# Side-chain replacements in a minibinder against a Hyphomicrobiales DNA breaking-rejoining protein

A surface that mixes nonpolar side chains with acidic ones poses a chemical problem: a binder must cover the greasy parts without stripping water from charges and backbone groups that it cannot pair. The site on this target, a DNA breaking-rejoining protein from Hyphomicrobiales, was such a surface, with tyrosines, methionines and an isoleucine set among aspartates, glutamates and stretches of loop.

Target sequence: MKRSMSRAAVCVLLAWLPSAAGAQKTQTVRFPAGPTGTTIEASVTGDSYADYKLAVRSGQVMRVTLDPETVYFNILPPGSEGEAIFIGSMEGGSFSGTLSMDGIYTIRVYQMGAAADEGRTRGFTIDVGVK

Starting binder sequence: MSDRERRALRLLRQVMRDMGVSPRDARRIERHFIRHKLGAGVAGLPDEEAKAFLRRLVRAYLAADNQ

The 67-residue minibinder met the site with its second and third helices and the loop between them. Each trial made one or two replacements in the incumbent, the best design up to that point. All structures and binding outcomes described here were predicted by computation, and none came from an experiment.

## Trial 1: R31N

In helix 2, the binder's R31 formed a salt bridge with the target's D117. With asparagine in its place, the variant was predicted to be about as effective a binder as the incumbent. N31 made no lasting contact with the target, which suggested that this salt bridge contributed little. The starting design stayed in place.

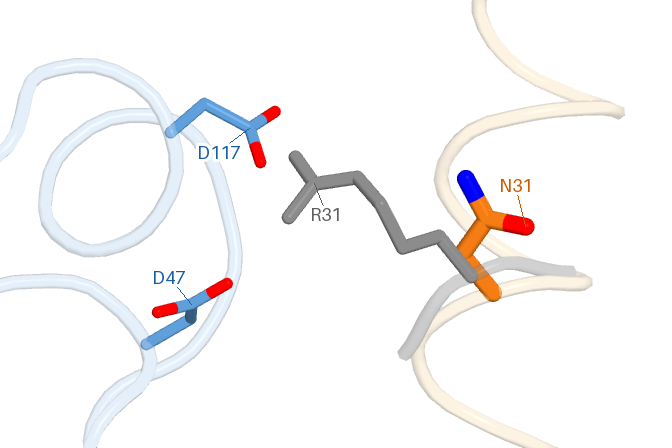
R31N near target D47 and D117, with the old side chain in gray, the new one in orange and the target's residues in blue. In every panel, a dashed line is a polar contact in that particular model; the description keeps to bonds found in a majority of the models.

## Trial 2: H32R and A60E

The binder's H32, in helix 2, lay against target Y110 and M112, while its A60, in helix 3, touched target S89. Together, the replacements seemed to hurt predicted binding badly, and both were dropped. The variant could not be placed reliably on the target. New charges at closely packed positions may have been costly, but neither replacement could be blamed alone.

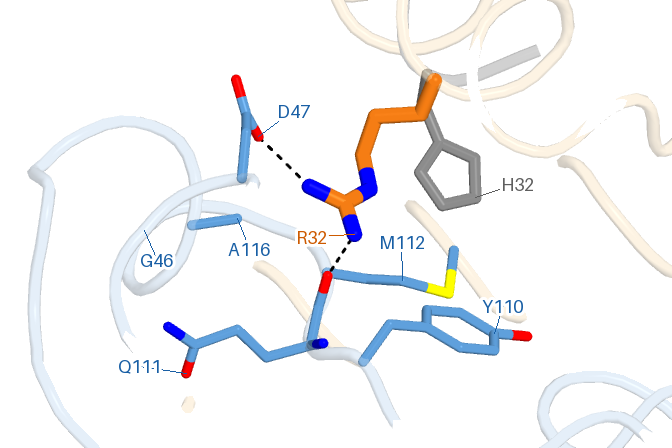
H32R beside target D47, Y110, Q111 and M112.

## Trial 3: Y61N and A64F

On binder helix 3, Y61 covered target M112 and G113, and A64 sat against target Y72 and M112. Given Y61N and A64F, the variant was expected to fall far short of the incumbent and was discarded. No dependable bound arrangement emerged. Losing a ring at position 61, crowding one into position 64, or both could have spoiled the fit around M112.

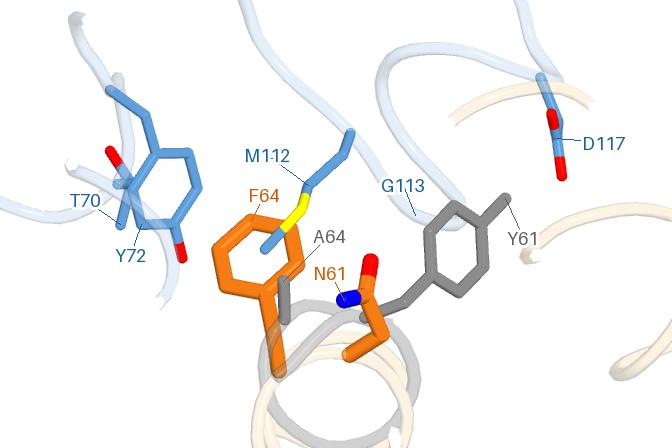
Y61N and A64F with target T70, Y72, M112 and G113.

## Trial 4: R35Y and A64Y

The binder's R35, in helix 2, rested on target G22 and D47 and hydrogen-bonded to their backbones, while A64 contacted target Y72 and M112. The two tyrosines were predicted to be strongly affinity-reducing and were not kept. Again the binding geometry was uncertain. An aromatic ring at position 64 was common to this trial and the previous one, hinting at limited room there without isolating the cause.

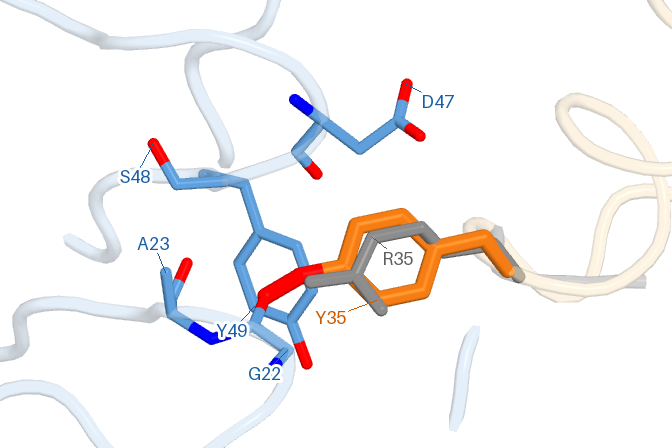
R35Y near target G22, D47 and Y49.

## Trial 5: R35M

Here the binder's R35, with its hydrogen bonds to the backbone of target G22 and D47, was replaced alone. According to the prediction, the methionine variant bound much like the incumbent, which was retained. M35 still leaned on D47 but made neither hydrogen bond, so those bonds appeared dispensable.

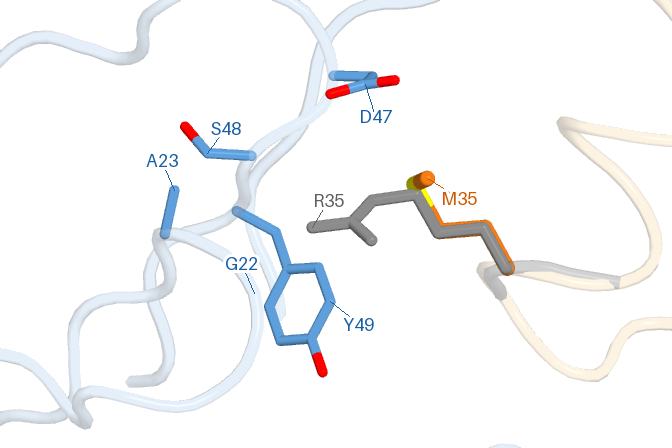
R35M with target G22, D47, S48 and Y49.

## Trial 6: H36M

In helix 2, the binder's H36 contacted the target's strand residues Y49 and Y110. Predicted affinity went up with methionine, and the variant became the incumbent. M36 kept Y110 and exchanged Y49 for target R108, while binder R35 gained a hydrogen bond to the backbone of target Q111. A flexible, nonpolar chain probably fitted the tyrosine ring and the hydrocarbon portion of the arginine better than a rigid, polar imidazole did.

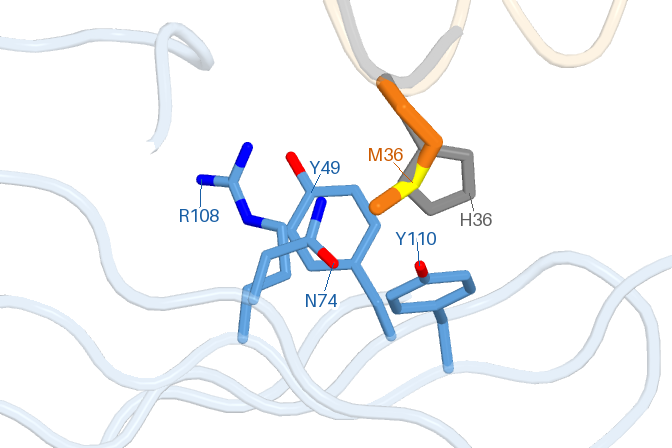
H36M among target Y49, N74, R108 and Y110.

## Trial 7: G41Q

G41, in the binder's loop, only grazed target E83. The glutamine variant was predicted to be a stronger binder than the incumbent, and G41Q was carried forward with H36M. Q41 lay against target E83, A84 and I87 and hydrogen-bonded to the backbone of A84. The likely benefit was that a side chain now reached unused surface, with methylene groups for packing and an amide to pair with the main chain.

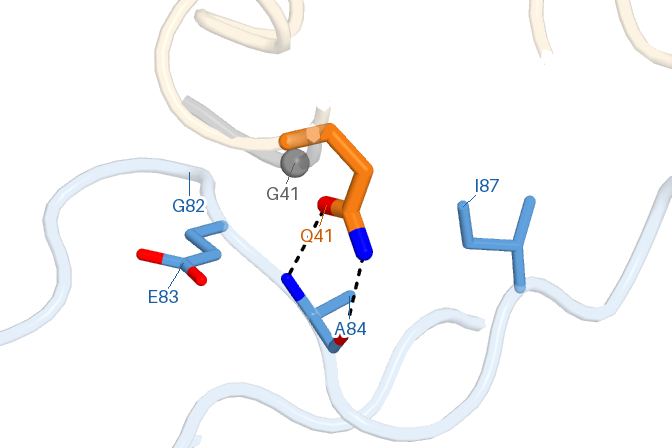
G41Q beside target G82, E83, A84 and I87.

## Trial 8: R31Q

The binder's R31, still paired with target D117, was changed to glutamine. This seemed to do almost nothing to predicted binding, so the incumbent stood. Q31 found no persistent partner, while binder A60 picked up contact with target S89. Two neutral amides of different lengths had now been tolerated, strengthening the inference that position 31 needed no charge.

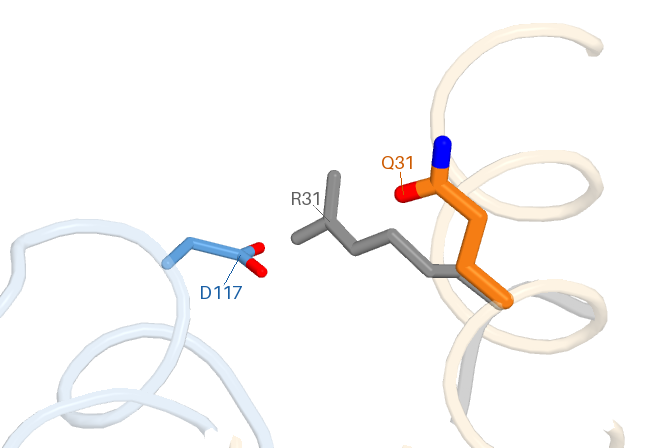
R31Q and target D117.

## Trial 9: A40H and Y61W

The binder's loop residue A40 touched target E83, and its Y61 lay over target M112 and G113, by now with a hydrogen bond to the G113 backbone. Given A40H and Y61W, the variant was expected to surpass the incumbent, and both replacements were adopted.

H40 only brushed E83, and W61 kept the packing but lost the hydrogen bond, so the contacts did not readily explain the gain. The broader indole may have covered M112 and G113 more fully, although neither replacement was tried alone.

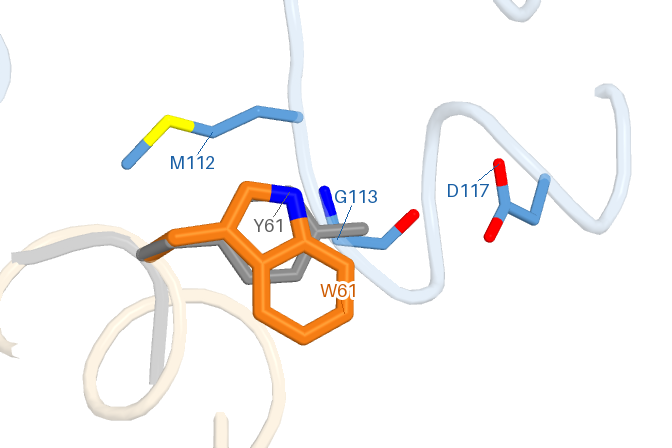
Y61W with target M112, G113 and D117.

## Trial 10: A60H

At this stage, A60 in binder helix 3 contacted target S89 and M90. The histidine variant was predicted to bind about as well as the incumbent and was not adopted. H60 kept both contacts and hydrogen-bonded to the S89 backbone, and binder R56 gained a bond to the M90 backbone. Such bonds may merely have replaced bonds to water, leaving little net benefit.

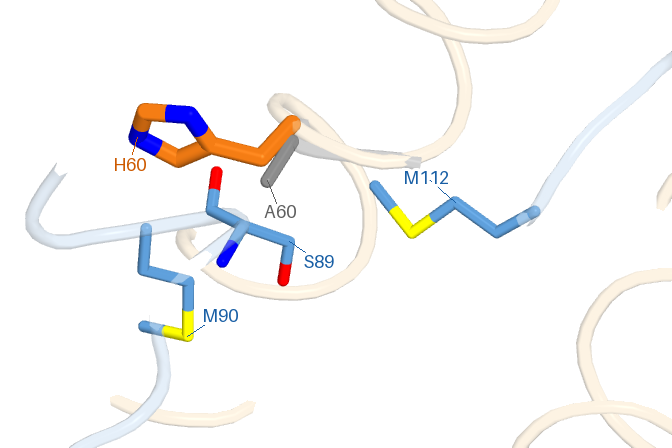
A60H near target S89, M90 and M112.

## Trial 11: D65T

Near the end of binder helix 3, D65 sat against target G113 and hydrogen-bonded to the backbone of target A114. Threonine was computed to be sharply affinity-reducing, and aspartate stayed.

T65 scarcely reached either residue. Binder R35 also lost its bond to target Q111, and binder A60 its contact with target M90, although binder R28 and Q41 gained some packing. A carboxylate is a good acceptor for a backbone NH, and the short, branched threonine probably could not reproduce that geometry. Unlike the bonds removed at position 35, this one appeared to anchor the binder.

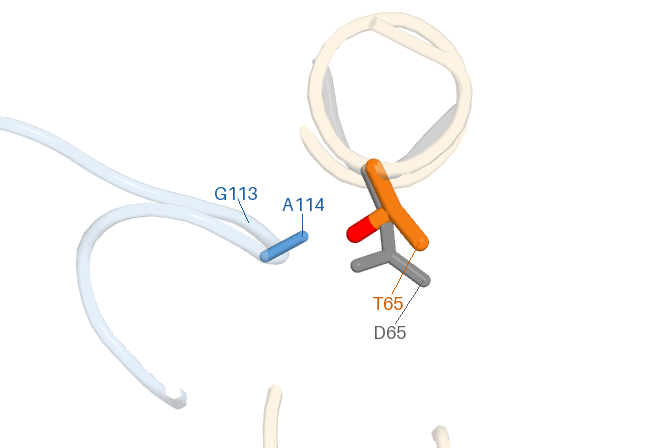
D65T beside target G113 and A114.

## Trial 12: H32W and F53I

The binder's H32 touched target Y110 and M112, and its F53, in helix 3, covered target I87 and M90. Predicted affinity went down with the pair, which was set aside. W32 preserved the histidine's contacts and added a hydrogen bond to the backbone of target Q111, while binder R35 lost its own bond there and formed a salt bridge with target D47. I53 no longer engaged the target steadily. Uncovering the nonpolar I87 and M90 was a plausible cause, but a cost from the bulky tryptophan could not be excluded.

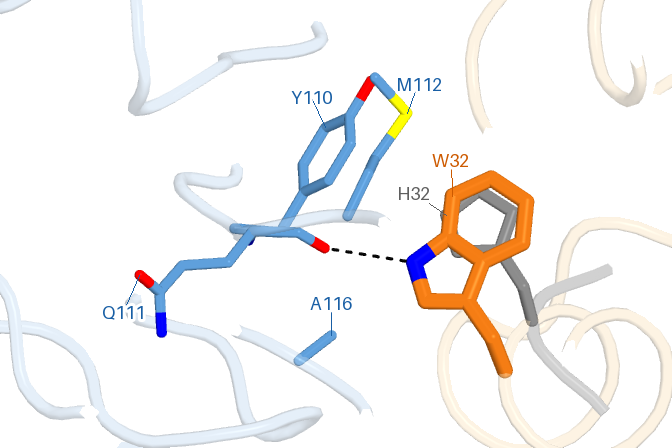
H32W with target Y110, Q111, M112 and A116.

## Trial 13: R35H

In the incumbent, R35 rested on target D47 and hydrogen-bonded to the backbones of D47 and Q111. The histidine variant was modelled as a roughly equal binder, so arginine remained. H35 kept the bond to D47 and touched target G22, D47 and Y49. Since methionine had also been tolerated, this position seemed to accept quite different chemistries.

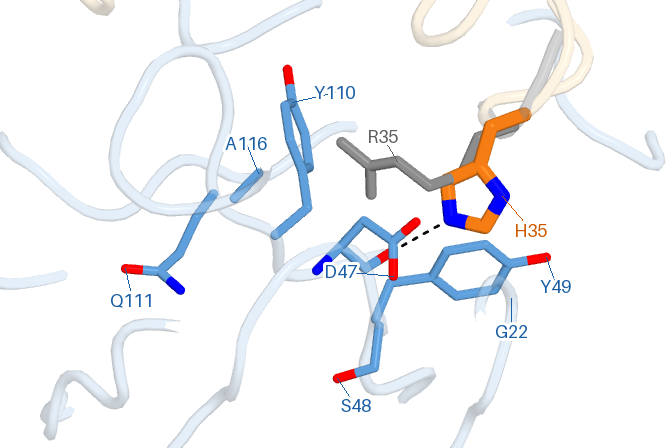
R35H among target G22, D47, Y49 and Q111.

## Trial 14: L38Y

The binder's loop residue L38 made only glancing contact with target N74, G82 and I87. The change to tyrosine seemed to leave predicted binding about where it was and was not carried forward. Y38 hydrogen-bonded to N74 and settled against I87. Elsewhere, binder R35 gained target Y49, and binder A60 lost target M90. The new contacts may have been offset by the cost of ordering the side chain and removing its water.

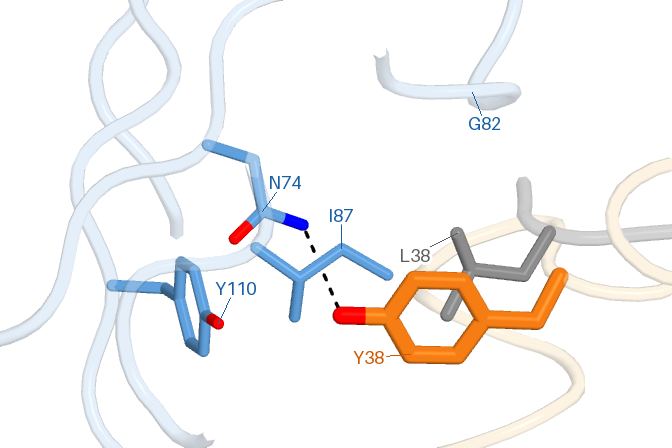
L38Y near target N74, G82, I87 and Y110.

## Trial 15: Q67E

Q67, the binder's C-terminal residue, lay against target T70. With glutamate there, the variant was expected to roughly equal the incumbent, which stayed unchanged. E67 only skimmed target T70 and Y72. Chain ends are often mobile and solvated, which could explain why a new charge and a looser contact mattered so little.

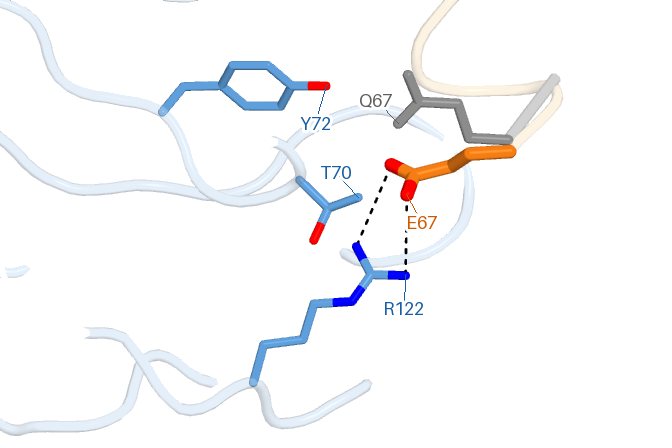
Q67E with target T70, Y72 and R122.

## Trial 16: R28K

In helix 2, the binder's R28 formed a salt bridge with target D117. The prediction marked lysine as affinity-reducing, and it was rejected. K28 touched D117 without forming the bridge, and binder A60 lost target M90. Positive charge alone was apparently insufficient, perhaps because arginine's longer reach and flat guanidinium group suited this carboxylate better.

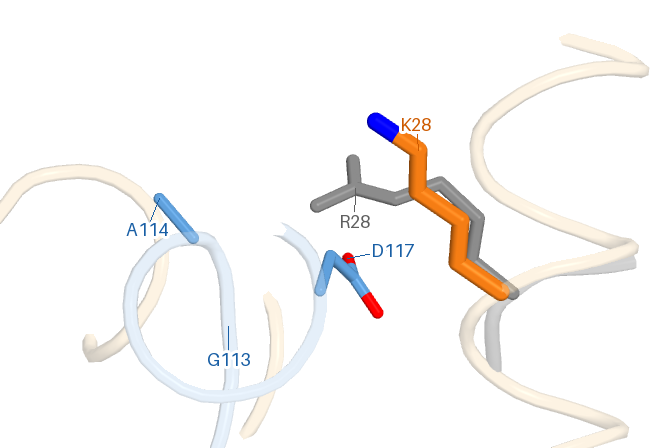
R28K beside target G113, A114 and D117.

## Trial 17: Q41W

The binder's Q41 contacted target E83 and I87 and hydrogen-bonded to the backbone of target A84. According to the prediction, the tryptophan variant bound far worse than the incumbent, so glutamine stayed. W41 pressed against A84 and I87 but lacked the hydrogen bond and the E83 contact, and binder A60 parted from target M90. Taken with the glycine comparison, this suggested that the position rewarded a slender polar side chain more than sheer bulk.

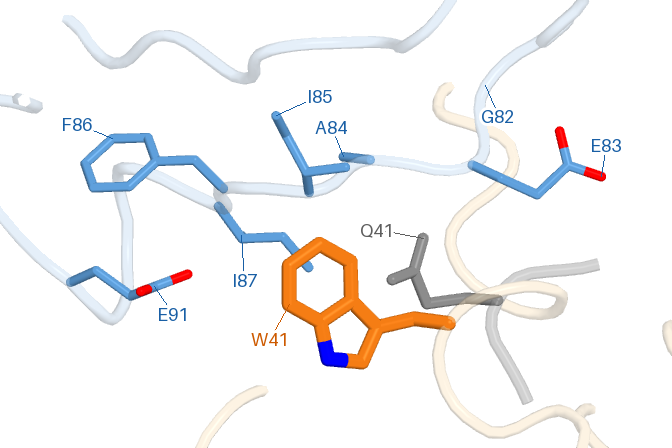
Q41W among target E83, A84, I87 and their neighbours.

## Trial 18: R28K and L57V

Lysine again replaced the binder's R28, the partner of target D117, while valine replaced L57, a helix 3 residue in marginal contact with target M90. Predicted affinity fell, and neither replacement was kept.

This time K28 did form the salt bridge. V57 met M90, and binder H40 and Q41 gained packing on the target's loop, though binder A60 lost M90. These contacts did not explain the decline. Lysine was a reasonable suspect given its earlier result, in which case merely having a bridge did not make it equivalent to arginine.

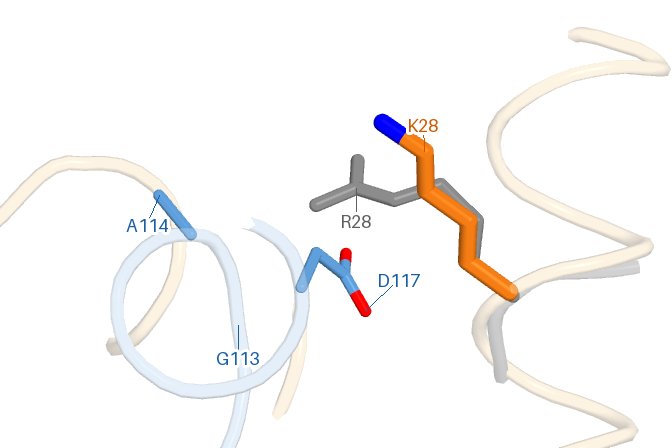
R28K in the double variant, with target G113, A114 and D117.

## Trial 19: R28Y

Tyrosine took the place of the binder's R28, which had bridged to target D117. The variant was predicted to be a weaker binder, and the incumbent held. Y28 touched D117 but could not balance its charge, and the binder's acidic D25 now lay close to that same aspartate. Among other shifts, binder H32 lost target M112, and binder R31 paired with target D47. Losing an attraction and gaining a repulsion probably contributed, consistent with a preference for arginine over both alternatives tried.

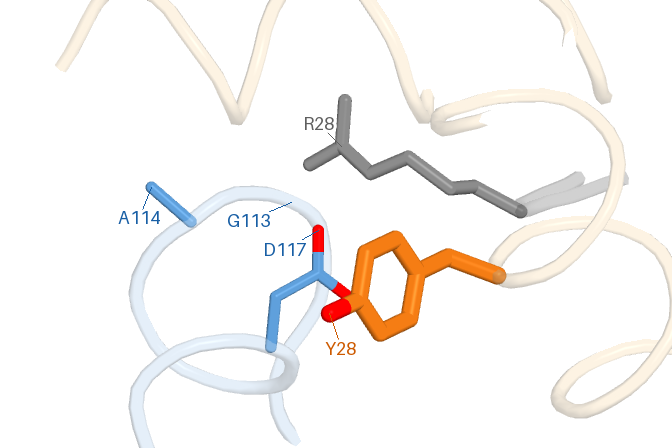
R28Y near target G113, A114 and D117.

## The resulting design

The best design overall came from trial 9 and carried H36M, A40H, G41Q and Y61W. It was predicted to bind far better than the starting design, and its interface was modelled with confidence.

Final binder sequence: MSDRERRALRLLRQVMRDMGVSPRDARRIERHFIRMKLGHQVAGLPDEEAKAFLRRLVRAWLAADNQ

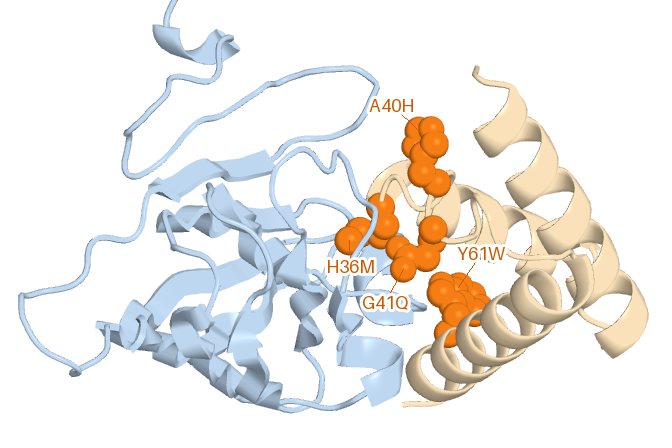
The whole final complex, with the target in pale blue, the binder in pale orange and the side chains that differ from the start as orange spheres.

## What this target wanted from a binder

The predictions favored a few specific polar partners: arginine at binder position 28 for target D117, glutamine at 41 for the backbone of target A84, and aspartate at 65 for the backbone of target A114. They also favored methionine at 36, against target R108 and Y110.

Paired replacements gave more tentative support to the rest of the packing. The preferred binder had phenylalanine at 53 over target I87 and M90, tryptophan at 61 over M112 and G113, histidine at 32 against Y110 and M112, and a small alanine at 64 beside Y72 and M112. Histidine at 40 arrived with the tryptophan and had no demonstrated role of its own.

The predictions argued against lysine or tyrosine at 28, and strongly against tryptophan at 41 or threonine at 65. Combinations that put charges at 32 and 60, a ring at 64, or tryptophan at 32 with isoleucine at 53 were also disfavored. The single replacements tried at 31, 35, 38, 60 and 67 made little difference, even when they added hydrogen bonds, so a new contact was not in itself a sign of better predicted binding.